The target was methylated-DNA--protein-cysteine methyltransferase from Prevotella sp. P2-180, or possibly one domain of it.

Target sequence: MVSSPWGYLILTADEESLISCTWTDMCHEEYCEECGKQSEYEQPECIKAAKQQLEEYFCGKRKTFDLPLRLCGTDFQTSVWRQLRLIPYGSTISYSYLASIIGNPKAARAVAQACHCNPFAVIIPCHRVIGSNGSLTGYAAGLKRKQGLLDIERG

Starting minibinder sequence: SQYDYYELNQRYKKMGEEAEDIEEFIRRTREEVERRRGEMSEEIRIVFKFILYQLEQLKKKRENQ

Predicted complex (target, then binder):
Amino acid sequence: MVSSPWGYLILTADEESLISCTWTDMCHEEYCEECGKQSEYEQPECIKAAKQQLEEYFCGKRKTFDLPLRLCGTDFQTSVWRQLRLIPYGSTISYSYLASIIGNPKAARAVAQACHCNPFAVIIPCHRVIGSNGSLTGYAAGLKRKQGLLDIERG
Amino acid sequence: SQYDYYELNQRYKKMGEEAEDIEEFIRRTREEVERRRGEMSEEIRIVFKFILYQLEQLKKKRENQ
């Protein structure tokens, strides 16, 4: 579990790669009681690296992530997530522009759905995709979290 | 690497902010990217699309002043 100003992130992994990074409203004490004995076992190196890199990100010291991810989804979902990883820190783009980059400019709604299914909150930066008018429009874990991430990246 | 892409984006953002004629800077940047397309990885080509998008947004901001 990784602490942030807007709640906690739960990491899962296999021995080599991260599988998910998800927001939770569960507090640290609730998580430790539920998963307490698991937290005492040796964690994979990718989990240790992800925790460190996320902590650096929330302190404003990290702009990019260097972590092994296992992407599991449809071909369309994985194509969207791979493109999201290339959006630079501190930049935003529209859903329609991302759809055009993927090669289907009419698919903005489907792109938004793939963004909501992003298995790696923060690490795959779906928060960097916004409406054409600048509105946040949606975020799986709530607009407060989306705005908070964007505020970090603005400085 | 991803850090190199971040630095590249920041460099172009600064050049766009300092450009006297941002439309000309964007045009020249697009031409350079197209000329070098065969030399670039797919990832770098996509990063430049995001860079150019950012510059277009900066241009629009100036036009609204």

Every structure and binding outcome here was predicted, and nothing was measured.

## Variant 1: F50I

The substitution F50I, in binder helix 3, came out ahead of the starting design in the prediction and became the baseline. The phenylalanine had lain against target L86, I87, P88, I93, Y97 and I101, whereas isoleucine kept only I87 and I101. Nearby, binder I46 reached target I101 as binder K49 left it, and binder Q54 moved its hydrogen bond from target S91 to the T92 backbone. The smaller side chain may have let the helix settle better on this hydrophobic patch, despite touching less of it.

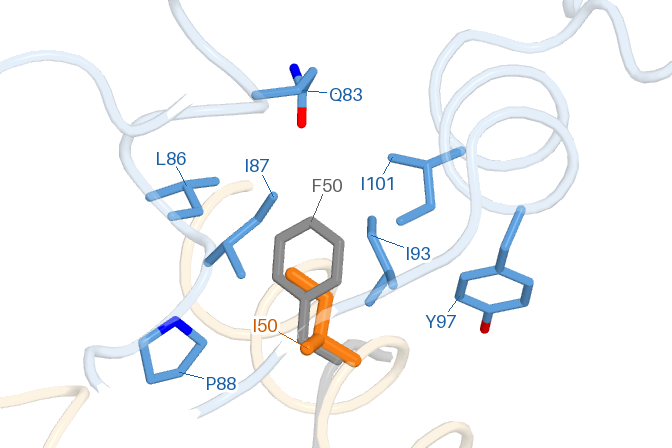
F50I, with the old side chain in gray, the new one in orange, and target residues including L86, I87 and I101 in blue. These views use one predicted model apiece and draw its polar contacts as dashes; a bond that most other predictions lack is treated as absent in the text.

## Variant 2: Y5M

With Y5M in helix 1, the modelled interface was essentially unchanged, and the baseline kept its tyrosine. Both side chains rested against target L86, which suggests that this leucine did not need an aromatic partner. Binder Q54 also switched its hydrogen bond back to target S91.

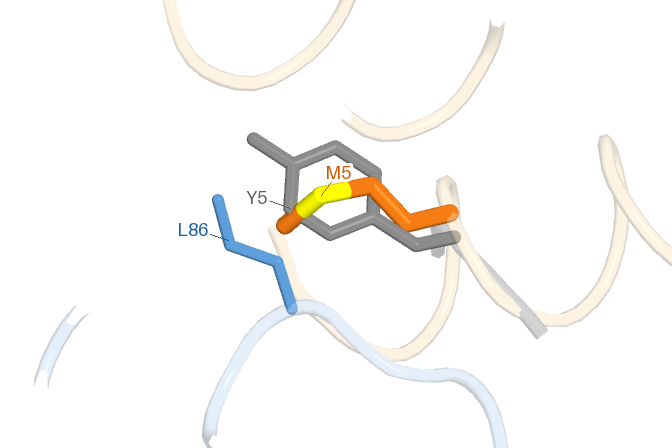
Y5M beside target L86.

## Variant 3: N9S, E43V, V47W

Combining N9S in helix 1 with E43V and V47W in helix 3 made the design far less likely to bind, by the model. In the baseline, binder N9 touched target P88 and hydrogen-bonded to S91, while binder E43 and, marginally, V47 met target L86. The variant could not be placed reliably. Tryptophan may have been too bulky, but its effect could not be separated from the others.

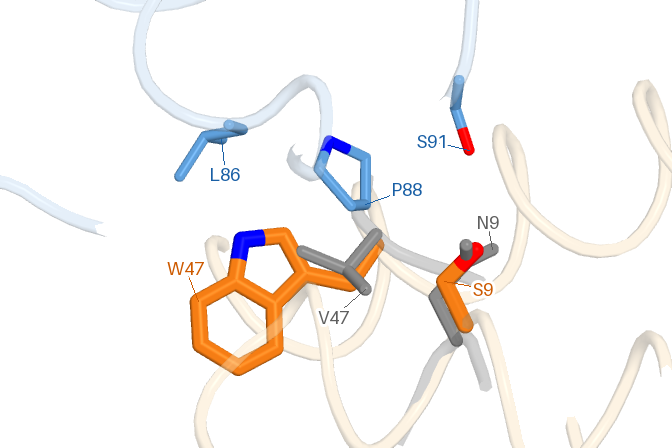
N9S and V47W laid onto the earlier design's pose, with target L86, P88 and S91.

## Variant 4: K49E

K49E, in helix 3, came out far behind the baseline in the prediction. Glutamate kept the backbone hydrogen bond to target Y97, added another bond to it and touched target I101, which binder I50 no longer reached. These contacts did not explain so large a setback. Reversing the charge may have been unfavorable.

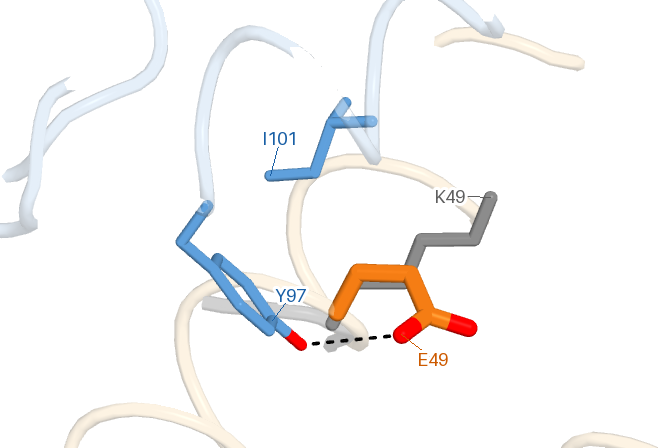
K49E with target Y97 and I101.

## Variant 5: Y6N, I46F, Q54I

The modelled interface deteriorated sharply with Y6N in helix 1 and I46F and Q54I in helix 3. Binder N6 gave up target K63 but gained P88 and a hydrogen bond to the Y89 backbone. Binder F46 added target Q83 to its contacts with L86 and I101. Binder I54 stayed against target S91, but its nonpolar side chain could not keep the hydrogen bond to the T92 backbone, one possible cost among several.

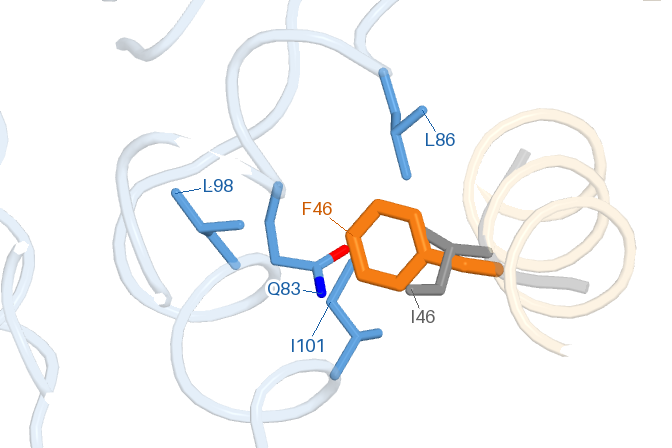
I46F among target Q83, L86, L98 and I101.

## Variant 6: V47A, K49N, Y53F

By the model, the helix 3 substitutions V47A, K49N and Y53F left the design much less likely to bind. Binder V47 had grazed target L86, and the K49 backbone had bonded to target Y97. Binder Y53 had covered target I93 and Y97 while hydrogen-bonding to the S94 backbone. Phenylalanine lacks the hydroxyl for that bond, but with simultaneous changes and no trustworthy pose, the cause remained open.

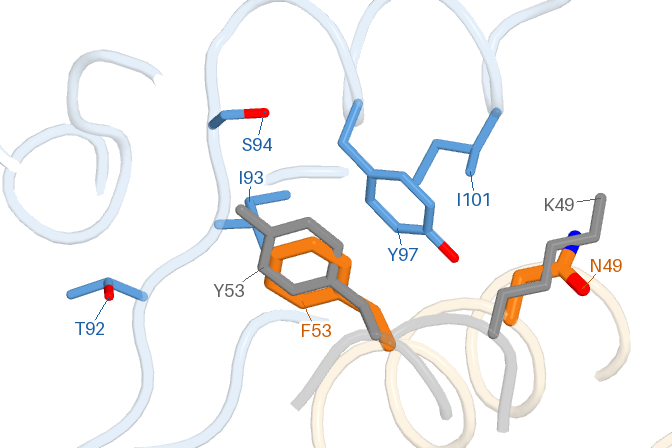
Y53F and K49N near target I93, S94, Y97 and I101.

## Variant 7: E43M, I46L, V47F

Together, E43M, I46L and V47F in helix 3 fell far behind in the prediction. All the original residues had bordered target L86, with binder I46 also reaching target I101. The model found no dependable arrangement for the variant, so its contacts were unknown. Offering a leucine more hydrophobic bulk did not guarantee a fit.

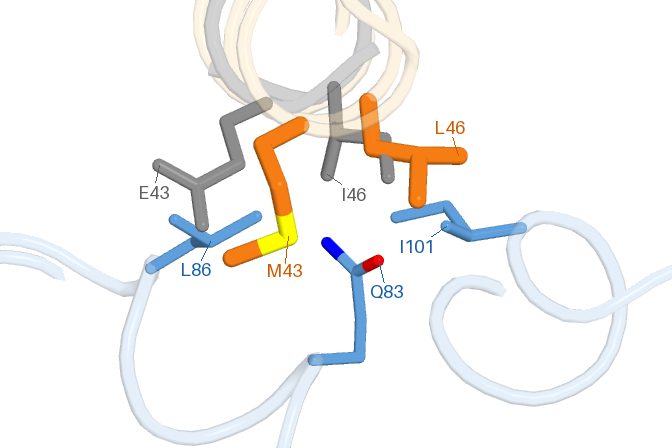
I46L and E43M with target Q83, L86 and I101.

## Variant 8: N9L, E43V, K49L

N9L in helix 1, joined by E43V and K49L in helix 3, caused a large deterioration in the modelled interface. Binder L9 kept target P88 but lost the hydrogen bond to S91. Binder V43 still met target L86, and binder L49 retained its backbone bond to target Y97 while taking over the I101 contact from binder I50. Much of the packing survived, so the loss of polar or charged groups may have mattered.

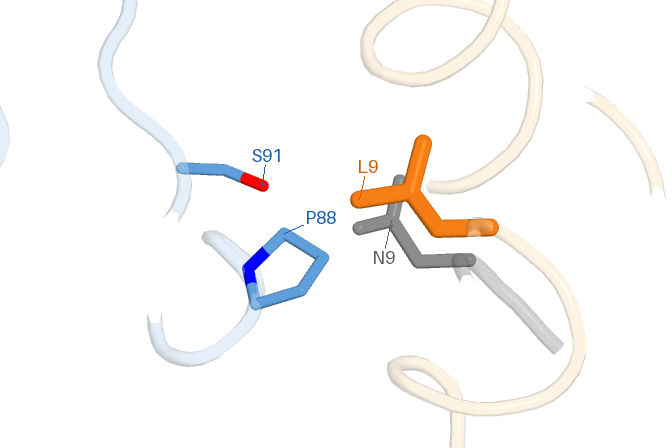
N9L beside target P88 and S91.

## Variant 9: Y53Q

On its own, Y53Q in helix 3 made binding far less likely, by the model. Glutamine still touched target Y97 but lost both the packing against I93 and the hydrogen bond to the S94 backbone. Although glutamine can form hydrogen bonds, it apparently could not replace a rigid ring that covered hydrophobic surface while holding a hydroxyl in position.

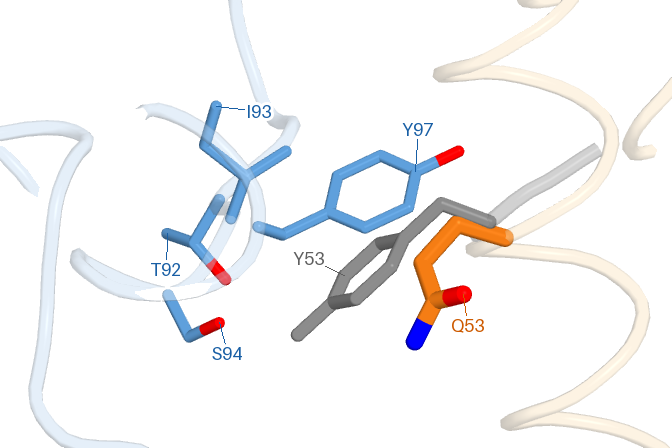
Y53Q with target T92, I93, S94 and Y97.

## Variant 10: Y5Q, I46F, Y53D

The prediction put Y5Q in helix 1, with I46F and Y53D in helix 3, far behind the baseline. No reliable pose emerged. Binder Y5 and I46 had both leaned on target L86, and binder Y53 on target I93 and Y97. A short, charged aspartate was probably a poor match for the latter surface, though it was not tested alone.

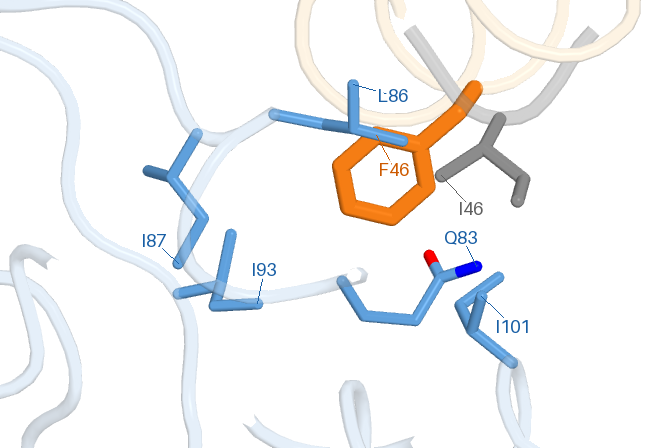
I46F with target Q83, L86, I87, I93 and I101.

## Variant 11: Y53I

With Y53I alone in helix 3, the design was much less likely to bind, by the model. The tyrosine's contacts with target I93, Y97 and S94 gave way to an uncertain placement of the whole binder. Isoleucine is hydrophobic but has neither ring nor hydroxyl. Taken with Y53Q, this suggested that neither polarity nor hydrophobicity was enough here.

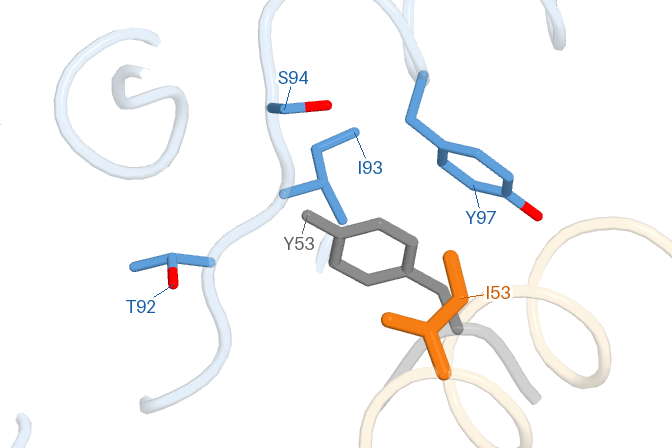
Y53I near target T92, I93, S94 and Y97.

## Variant 12: N9W

The modelled interface deteriorated with N9W in helix 1, so the baseline still carried only F50I. Tryptophan lay against target P88 and S91 without the asparagine's hydrogen bond to S91, and binder V47 made firmer contact with target L86. The extra packing may not have repaid the lost bond, or the large ring may have fitted this loop awkwardly.

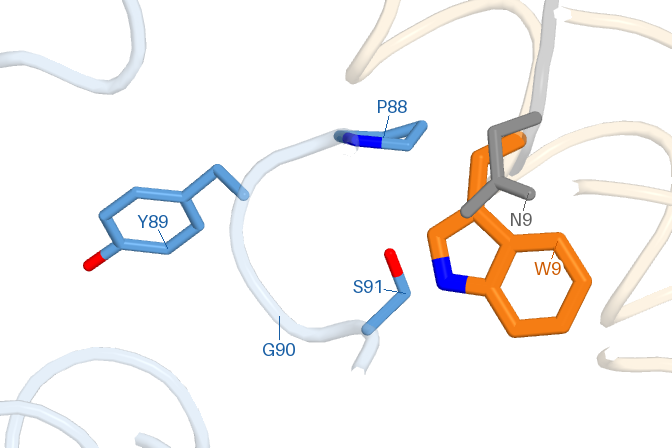
N9W alongside target P88, Y89, G90 and S91.

## Variant 13: Q2E, N9Y, Q54N

Q2E and N9Y in helix 1, with Q54N in helix 3, came out ahead in the prediction, and all joined the baseline. Binder Q2 had made no steady contact, whereas E2 brushed target T64 and F65. Binder Y9 spread across target P88, G90 and S91, and the shorter binder N54 preserved the contact with target S91 and the bond to the T92 backbone. Tyrosine may have fitted the loop better than tryptophan, but no single substitution could be credited.

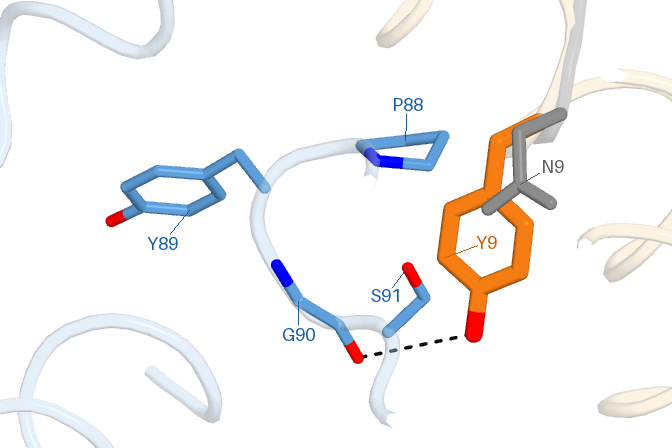
N9Y alongside target P88, Y89, G90 and S91.

## Variant 14: E2Q, Y6K, Y53M

Against the new baseline, E2Q and Y6K in helix 1 plus Y53M in helix 3 made binding far less likely, by the model. The pose was too uncertain to read. Lysine replaced a ring that had rested on target K63 and Y89, possibly bringing like charges together. Methionine could not supply the tyrosine's hydrogen bond to target S94, echoing earlier losses at binder position 53.

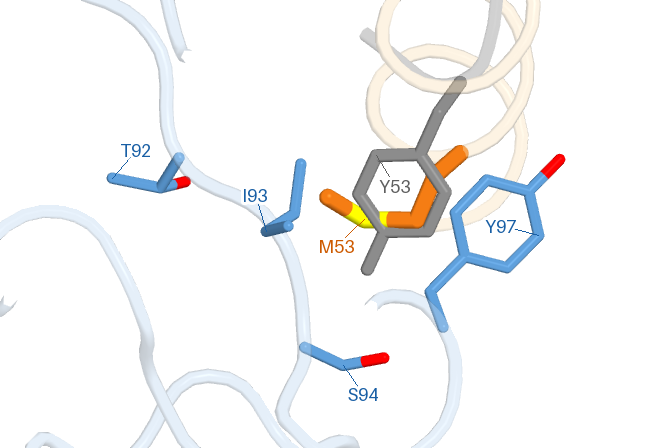
Y53M with target T92, I93, S94 and Y97.

## Variant 15: D4N, Y5L, Y6Q

The helix 1 substitutions D4N, Y5L and Y6Q finished about level with the baseline in the prediction and were not kept. Binder position 4 made no steady contact either way, and L5 only skimmed target L86. Binder Q6 kept target K63 and Y89, adding T64, P88 and a hydrogen bond to the Y89 backbone. Meanwhile, binder I50 traded target L86 and I101 for P88. Gains and losses may have cancelled.

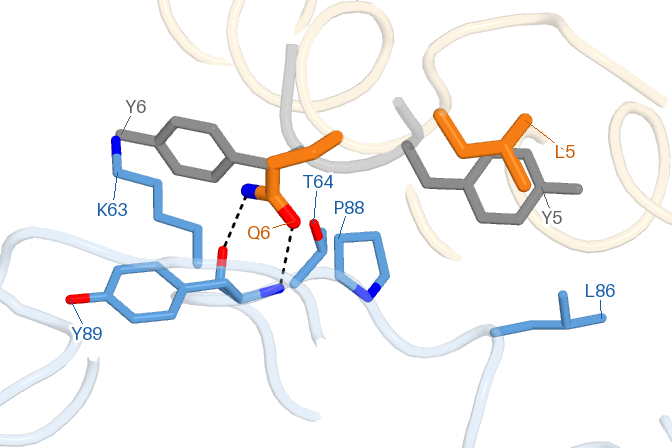
Y6Q and Y5L with target K63, T64, L86, P88 and Y89.

## Variant 16: E2Y, D4E, E43D

With E2Y and D4E in helix 1 and E43D in helix 3, the modelled interface improved, and this variant became the baseline. Where binder E2 had made only glancing contact, Y2 lay against target T64, R85 and L86 and hydrogen-bonded to R85. Binder E4 had no steady partner, and D43 stayed on target L86. The tyrosine was the most visible explanation, though it was not isolated. Binder I50 lost target I101 here too, so that contact appeared dispensable.

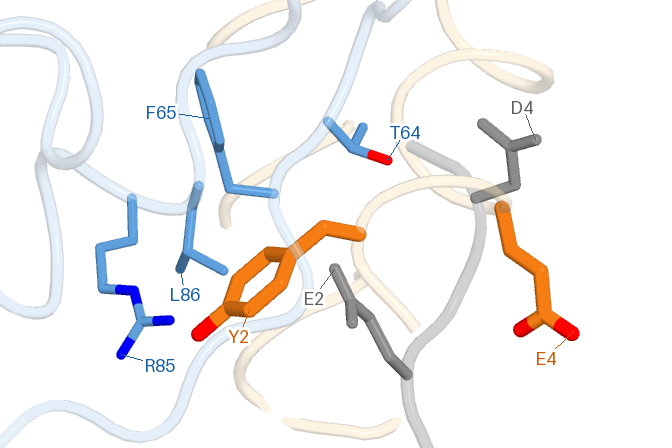
E2Y and D4E, with the old binder laid onto the new pose, near target T64, F65, R85 and L86.

## Variant 17: Y6M, Y9T, D43M

Y6M and Y9T in helix 1, together with D43M in helix 3, came out far behind in the prediction. The binder shifted on the target. Its M6 met target R85 instead of K63 and Y89, its T9 bonded to the backbone of target L86 where Y9 had bonded to that of G90, and its M43 scarcely reached target Q83 and L86. Binder Y2 also lost its hydrogen bond to target R85. The replaced tyrosines may have helped hold helix 1 in place.

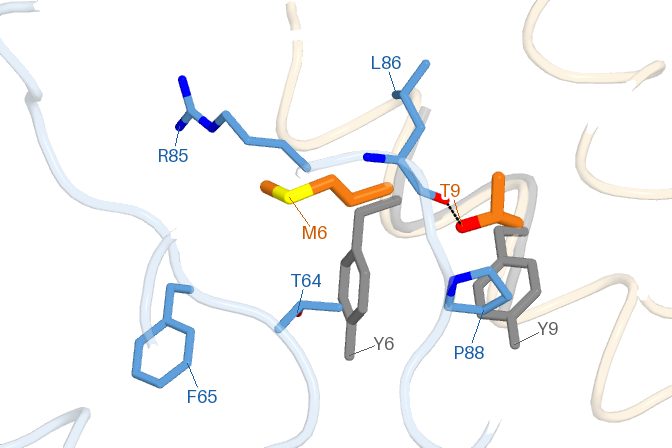
Y9T and Y6M, with the old binder laid onto the new pose, near target T64, R85, L86 and P88.

## What the predictions favored

Variant 16 was the best design, carrying Q2Y, D4E, N9Y, E43D, F50I and Q54N. It came out far ahead of the start in the prediction, with a confidently modelled interface.

Final sequence: SYYEYYELYQRYKKMGEEAEDIEEFIRRTREEVERRRGEMSEDIRIVFKIILYNLEQLKKKRENQ

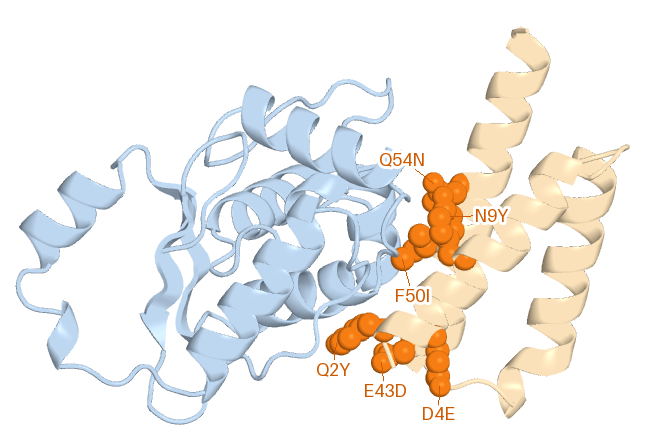
The final complex, with the target in pale blue, the binder in pale orange and side chains that differ from the start as orange spheres.

On binder helix 3, the predictions favored moderately sized hydrophobic side chains, with I46 against target L86 and I101, and I50 against target I87 and I93. The clearest preference was for tyrosine at binder position 53, covering target I93 and Y97 and bonding to the S94 backbone. An amide at binder position 54 reached the target's T92 backbone, and lysine was preferred to glutamate at position 49.

On helix 1, the favored design used tyrosines: Y2 at target T64, R85 and L86, Y6 at target K63 and Y89, and Y9 along the target loop from P88 to S91. Support for Y2 and Y9 came only from combined substitutions, and positions 5 and 6 tolerated some alternatives.

The predictions argued against replacing binder Y53, reversing the charge at 49, or using tryptophan at 9 or phenylalanine at 50. Less directly, they favored keeping an acidic residue at 43 and avoiding large aromatic side chains at 46 and 47.